User: The target is a Fic family protein from Faecalibacterium, possibly just one domain of it: MEPAEPSCDGAQTDLLSYCTVPRIRQEIAAFLGIKTASYAIRQYVLPLVETSKLKMTIPDRPGSPRQTYYKARVFGQSKITACQSYWTGRLFA

The starting binder is this nanobody: QVQLQESGGGLVQAGGSLRLSCAASGSISSIYAMTWYRQAPGKQREWVATMDDDGGTWYASSVEGRFTLSRDNAKNTVYLQMNSLKPEDTAVYYCNLEDLTHDYWGQGTQVTVSS

The two are predicted to dock like this:
Amino acid sequence: MEPAEPSCDGAQTDLLSYCTVPRIRQEIAAFLGIKTASYAIRQYVLPLVETSKLKMTIPDRPGSPRQTYYKARVFGQSKITACQSYWTGRLFA
Amino acid sequence: QVQLQESGGGLVQAGGSLRLSCAASGSISSIYAMTWYRQAPGKQREWVATMDDDGGTWYASSVEGRFTLSRDNAKNTVYLQMNSLKPEDTAVYYCNLEDLTHDYWGQGTQVTVSS
């Protein structure tokens, strides 16, 4: 029995977790079960880059064969403000 | 070693069209992308468009809808069809071929769009 395909919402969450380390487009395509890497990136990765949930390691060369995609760290962008309140900041640890 | 030969530049009136070509020859890897950049005098080099190794096309927002990349797979040649040209498109256009280890650059071709 092969596992069921994840839903769109589950696929986004799984993809973000998969990209906690930088991934090349071929790895992302394989993770999503998609043969064409360009299609996988355009349909599933670019929307996350546009909303700053994923980042590119080479943002000035979007089609580079060396390009990787990685999850934007919440703590590196905005979570530091929430952590300044230690007695409430423990909620984030 | 890869050599790139650009052609198709020239002078054109605003609203006109040009088609640039970039032919790659030499020891070309099986995985590579071909990209057009442009540089106007006194400005930084600007990314224009990329044909990736899967044949996918990527465009800068300033040219999307006006410029179209295509490829002749048999000849390792990419074409940049530039329509609805504006004076702001005036620049030297450079072809780049990027594989997994190296970048190769052409010498550039001048595009001048008069108002």
């Amino acid at each position: 029995m092969e596992p069921a395909e994840p839903s769109c919402d589950g696929a986004q969450t799984d993809l973000l977790s998969y990209c906690t380390v930088p991934r090349i487009r071929q790895e992302i395509a394989a993770f999503l079960g998609i043969k064409t890497a360009s299609y996988a990136i355009r349909q599933y990765v670019l929307p996350l880059v546009e909303t700053s949930k994923l980042k590119m390691t080479i943002p000035d060369r979007p089609g580079s064969p060396r390009q990787t995609y990685y999850k934007a760290r919440v703590f590196g962008q905005s979570k530091i403000t929430a952590c300044q309140s230690y007695w409430t900041g423990r909620l984030f640890a | 070693q890869v050599q790139l030969q650009e052609s198709g530049g020239g002078l054109v009136q605003a609203g006109g069209s040009l088609r640039l070509s970039c032919a790659a020859s030499g020891s070309i890897s099986s995985i590579y992308a071909m990209t057009w950049y442009r540089q106007a005098p006194g400005k930084q080099r600007e990314w224009v468009a990329t044909m990736d190794d899967d044949g996918g096309t990527w465009y800068a927002s300033s040219v999307e809808g006006r410029f179209t990349l295509s490829r002749d797979n048999a000849k390792n040649t990419v074409y940049l069809q530039m329509n609805s040209l504006k004076p702001e498109d005036t620049a030297v256009y450079y072809c780049n071929l990027e594989d997994l280890t190296h970048d190769y650059w052409g010498q550039g071709t001048q595009v001048t769009v008069s108002s």

Where do they meet?

Model: Numbering each chain sequentially, the target offers a helical patch including R25, S38, I41, R42 and L46, beside a loop running from D60 to R66. In the binder's CDR2, D52 hydrogen-bonds to target S38, and W58 rests on target I41, L46, P62 and G63. In CDR3, E98 and D103 form salt bridges with target R61 and R66.

All structures and outcomes here come from a prediction model and its scoring of the interface, not from experiments. Each trial mutates the reference, meaning the best binder so far.

User: What happens with D53E in CDR2 and E98L, L100F and D103G in CDR3?

Model: The variant ranks lower than the start and has no reliable pose. It gives up both acids that pair with target R61 and R66, a plausible cost, though the other two mutations may contribute.

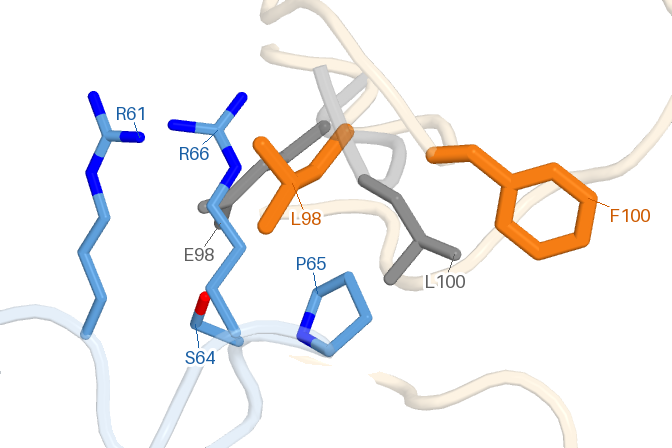
E98L and L100F are overlaid on the earlier pose near target R61 and R66, with old side chains gray, new ones orange and target residues blue. These views use one predicted model apiece and draw its polar contacts as dashes; some don't hold up in repeat predictions, and the text doesn't count them.

User: How about T57P and W58Y in CDR2, with T101D in CDR3?

Model: This is also inferior by the score, and its placement is uncertain. The backbone of binder T57 hydrogen-bonds to target R42 in the reference. Proline might strain that stretch, but its effect can't be separated from the others.

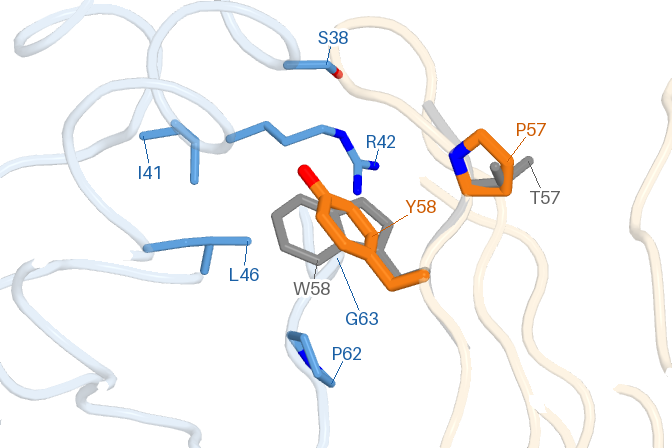
W58Y and T57P are laid onto the earlier pose by target I41, R42 and P62.

User: And D52Y alone?

Model: It ranks far higher and becomes the reference. The aspartate hydrogen-bonds to target S38 and touches G63, whereas the tyrosine packs against both and reaches R25. A broad ring probably fills this space better, and aromatic faces suit arginine. The gain comes even though binder D103 loses its salt bridge to target R66.

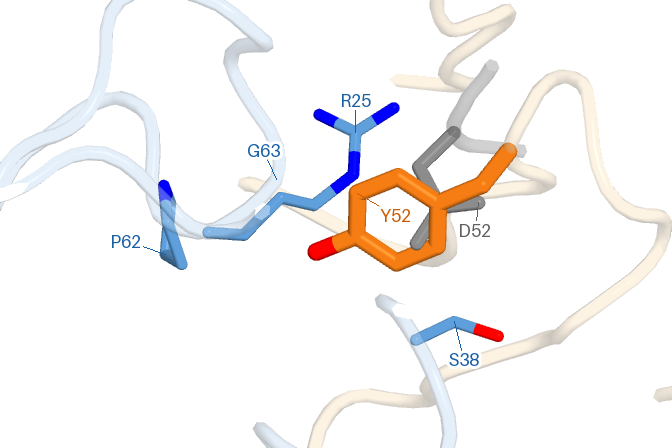
D52Y is shown among target R25, S38, P62 and G63.

User: What about Y32L and A33R in CDR1, plus W58E?

Model: The score puts that far below the reference, with no trustworthy pose. Binder Y32 and A33 only graze the target, while W58 covers target L46, P62 and G63. Glutamate likely suits that nonpolar surface poorly, and a bulky arginine at 33 could add crowding.

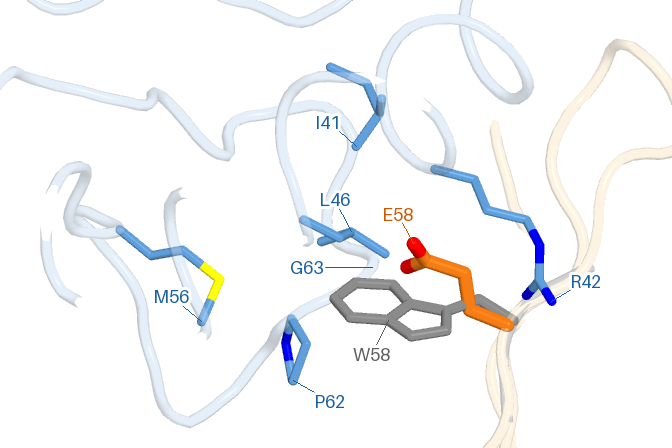
W58E is superimposed on the earlier pose near target L46, P62 and G63.

User: How do I31D, G56D and W58Y fare together?

Model: They rank higher, and all are carried forward. Binder G56 hardly meets target S38, but D56 hydrogen-bonds to both its side chain and its backbone, as binder D54 loses its own bonds there. Y58 keeps the tryptophan's contacts and adds target S38 and I41, while position 31 stays peripheral. Binder Y52 also gains a hydrogen bond to the target G63 backbone. The CDR2 mutations look like the cause, though neither is isolated.

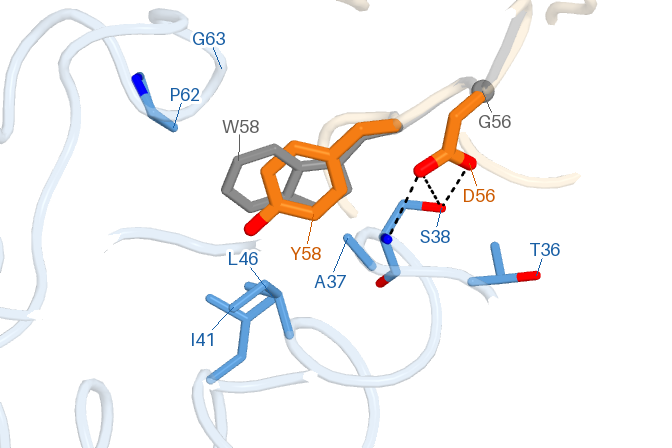
W58Y and G56D appear by target S38, I41 and P62, with the old binder laid onto the new pose.

User: What does Y58D do by itself?

Model: It ranks lower. The aspartate gains a salt bridge with target R42 and still touches S38, but leaves I41, L46, P62 and G63. Apparently one charge pair can't replace the ring's coverage of that mostly hydrophobic patch.

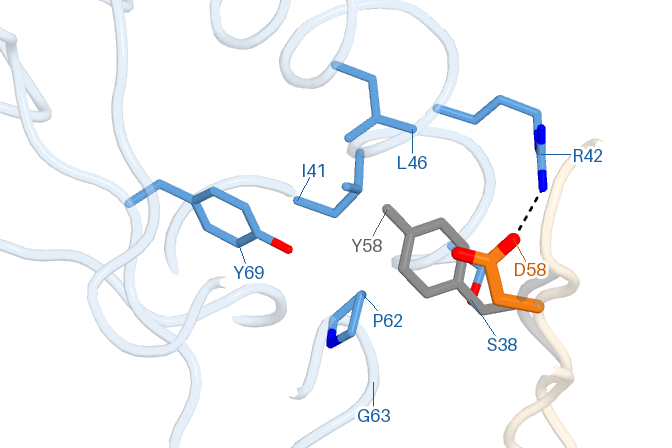
Y58D is shown with target S38, I41, R42, L46 and P62.

User: Then D31P, Y58R, L100R and D103P?

Model: That set is far inferior by the score. Binder R58 touches target S38 and hydrogen-bonds to the P62 backbone, but no longer covers I41 or L46. In CDR3, position 100 loses its backbone bond to target R66, and P103 can only lean on R61 where aspartate forms a salt bridge. Adding two arginines against an arginine-rich site may compound these losses.

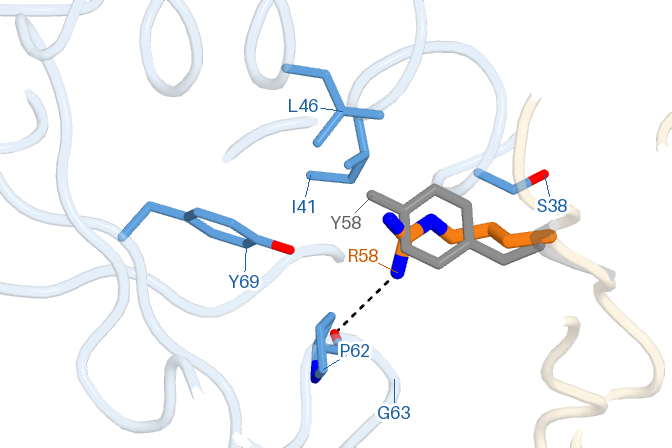
Y58R is drawn beside target S38, I41, L46 and P62.

User: What if the only mutation is D56Y?

Model: It ranks far lower. The tyrosine lies against target S38 and Y39 but makes none of the aspartate's hydrogen bonds. Nearby, binder T57 loses its backbone bond to target S38, and Y58 slips off target I41. This suggests that a compact hydrogen-bond acceptor at 56 helps seat the surrounding loop.

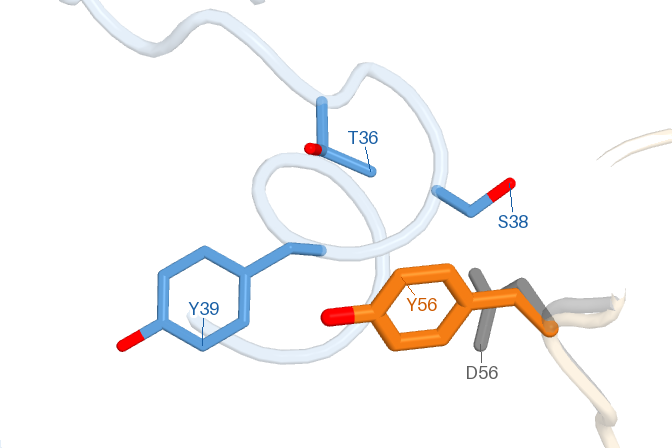
D56Y is shown near target T36, S38 and Y39, with the old binder overlaid on the new pose.

User: What comes of A33E, Y52A, Y58W and T101R?

Model: They fall far below the reference, and the model can't place the binder with confidence. Alanine removes the ring that spans target R25 and G63, while glutamate puts a charge where binder A33 meets target P65. Either could hurt.

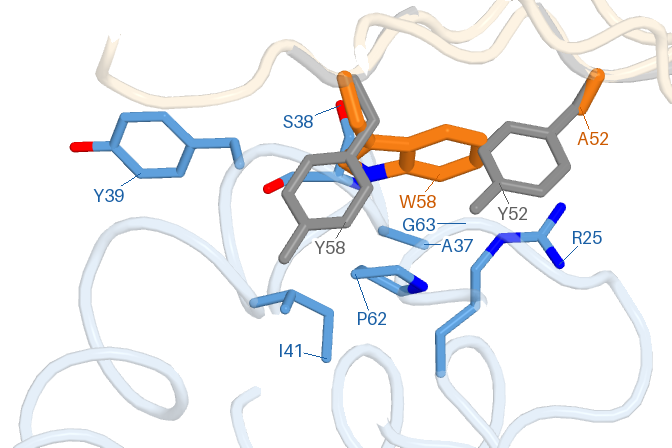
Y58W and Y52A are set onto the earlier pose near target R25, I41 and G63.

User: And Y52L, T57M, Y58W and L100Y?

Model: This variant is far inferior too, with an unresolved pose. Leucine is hydrophobic but lacks the flat face and hydroxyl that binder Y52 offers near target R25 and G63. That may matter, but three other contacting positions change with it.

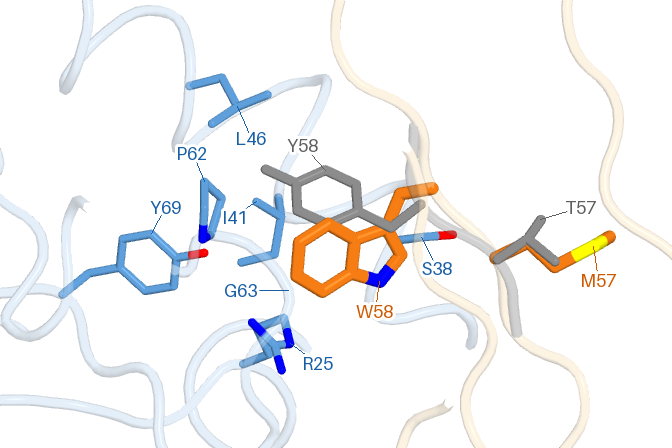
Y58W and T57M are shown with target S38, I41 and P62.

User: How does the model treat D56N, E98R, L100I and D103R?

Model: It ranks them far lower and docks the binder differently. Binder N56 and I100 have no lasting contacts. R98 moves to target L32 and I34, and R103 pairs with target E5. Reversing both CDR3 charges probably repels target R61 and R66, so the new contacts likely reflect a displaced binder.

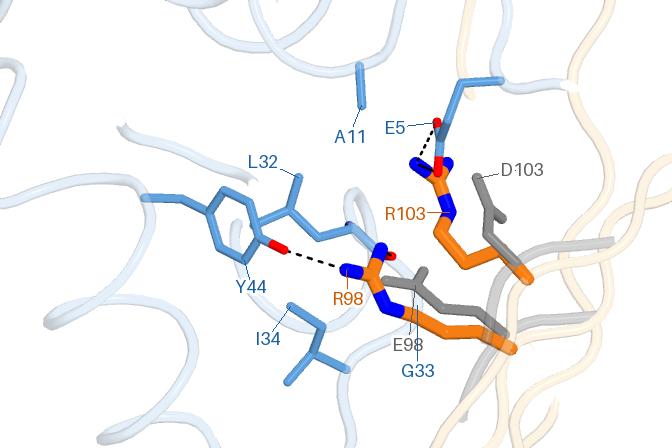
E98R and D103R appear near target E5, L32 and I34, with the old binder laid onto the new pose.

User: What about T50N, Y52L, D56A and D99L?

Model: The result is far inferior by the score, and the pose shifts. Binder N50 gains a hydrogen bond to the target G63 backbone, but L52 loses G63, touching R25 and P65 instead. A56 can't keep the aspartate's bonds to target S38, and Y58 leaves target S38 and I41. L99 retains the backbone bond to target R66, so the damage seems to lie in CDR2.

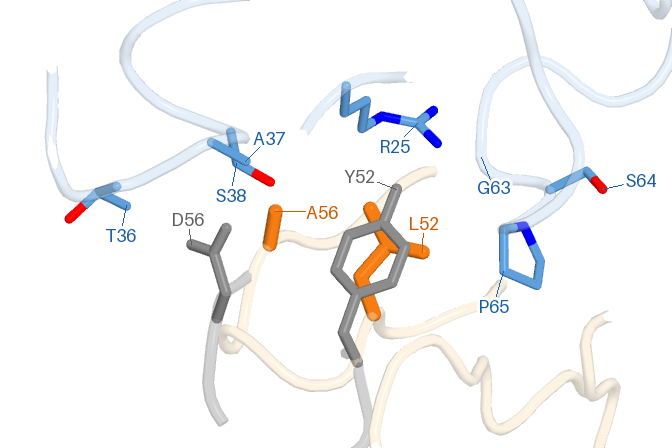
Y52L and D56A are shown among target R25, S38, G63 and P65.

User: Where do Y52T, T57P, T101S and H102Y land?

Model: They rank far lower, without a dependable pose. Threonine is probably too short to span target R25 and G63. Binder positions 57 and 102 hydrogen-bond through their backbones in the reference, so the contacts say little about their new side chains.

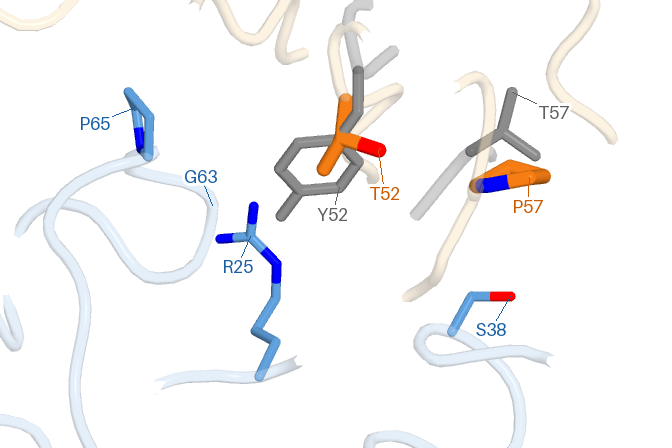
Y52T and T57P are drawn with target R25, S38 and G63.

User: And T57M with L100Y and T101Y?

Model: Again the variant ranks far lower, and no clear binding mode emerges. Binder T57 and L100 make backbone bonds to target S38 and R66, respectively, and T101 just brushes R66. Extra bulk might disturb the loops, but the contacts don't explain a drop this large.

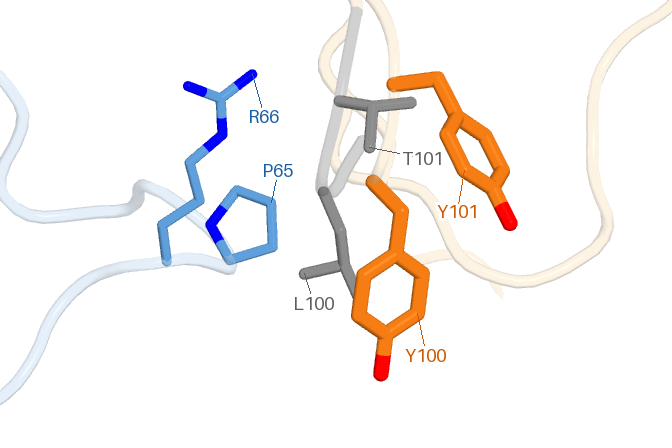
L100Y and T101Y are placed on the earlier pose beside target P65 and R66.

User: What is the effect of D31I, Y52D, T57P and Y58W?

Model: The score places them far beneath the reference. Binder D52 only skims target R25 and S38, losing the tyrosine's hold on G63. The P57 backbone bonds to target R42 instead of S38, W58 misses target S38 and L46, and D56 loses its bond to the S38 backbone. Undoing D52Y is a likely contributor, given its effect alone.

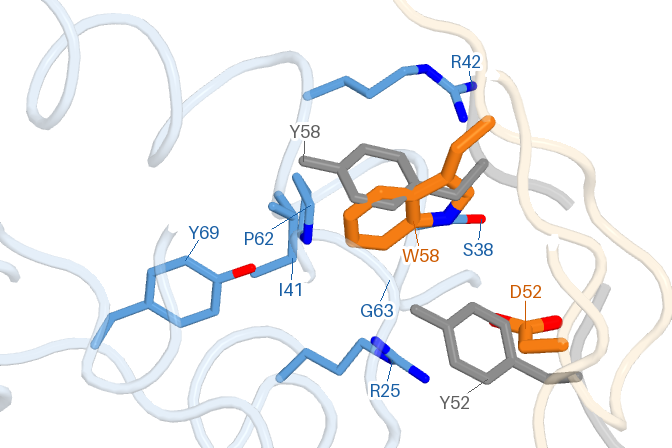
Y58W and Y52D are shown near target R25, S38, I41 and G63.

User: How about D31M, D56I, T57M and L100N?

Model: These are far inferior, and the pose is in doubt. Isoleucine's side chain can't accept the hydrogen bonds that binder D56 takes from target S38. That fits the D56Y result, although the other mutations may share the blame.

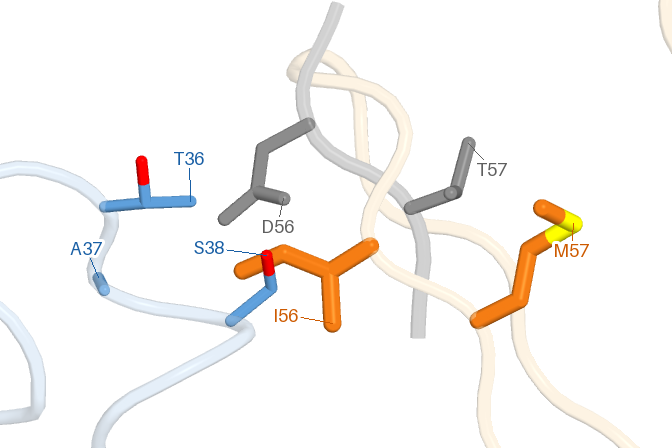
D56I and T57M appear beside target T36, A37 and S38.

User: What do D31G, Y32F, T50S and Y52W give?

Model: They are superior by the score and make a new reference. Binder W52 keeps the packing on target R25 and G63 and the hydrogen bond to the G63 backbone, and adds packing on S38. D56 gains a bond to the target A37 backbone, though Y58 loses target G63. Binder S50 touches G63 more lightly than threonine does, while G31 and F32 only graze target P65. The larger ring is a plausible cause, but it isn't tested alone.

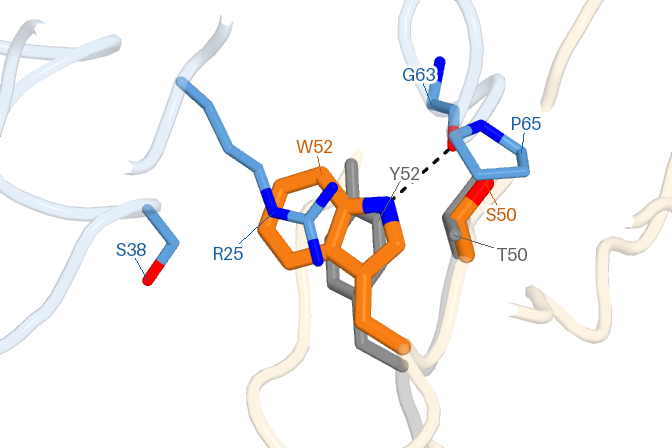
Y52W and T50S are shown with target R25, S38, G63 and P65.

User: Which design is best overall?

Model: That one, which ranks far higher than the start and has a confidently predicted interface. It carries I31G, Y32F, T50S, D52W, G56D and W58Y: QVQLQESGGGLVQAGGSLRLSCAASGSISSGFAMTWYRQAPGKQREWVASMWDDGDTYYASSVEGRFTLSRDNAKNTVYLQMNSLKPEDTAVYYCNLEDLTHDYWGQGTQVTVSS

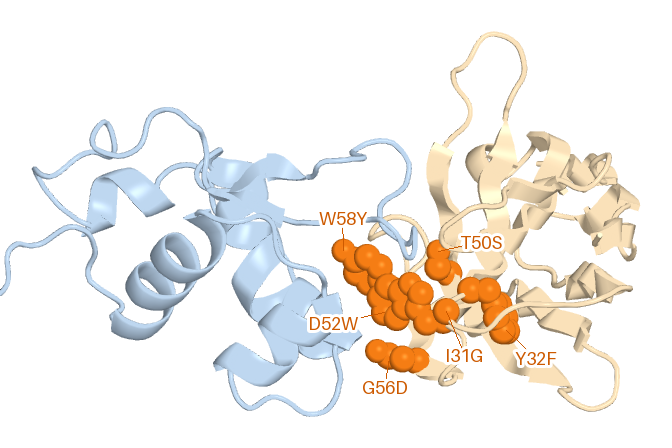
The whole final complex shows the target in pale blue and the binder in pale orange, with side chains that differ from the start as orange spheres.

User: So what does this target want from a binder?

Model: The predictions favor three CDR2 features, each supported by a single mutation at its position. They are a large aromatic at 52 across target R25, S38 and G63, an aspartate at 56 hydrogen-bonding around target S38, and a tyrosine at 58 over target I41, L46 and P62.

With less direct evidence, they favor keeping binder E98 and D103 against target R61 and, for E98, R66. In the final model, framework E64 also pairs with target R42, W47 rests on target P62, and CDR1 A33 meets target P65.

They disfavor small or aliphatic residues at 52, nonpolar or bulky ones at 56, and charges at 58. Arginines in CDR3 and proline or methionine at 57 also look best avoided, though these appear only alongside other mutations.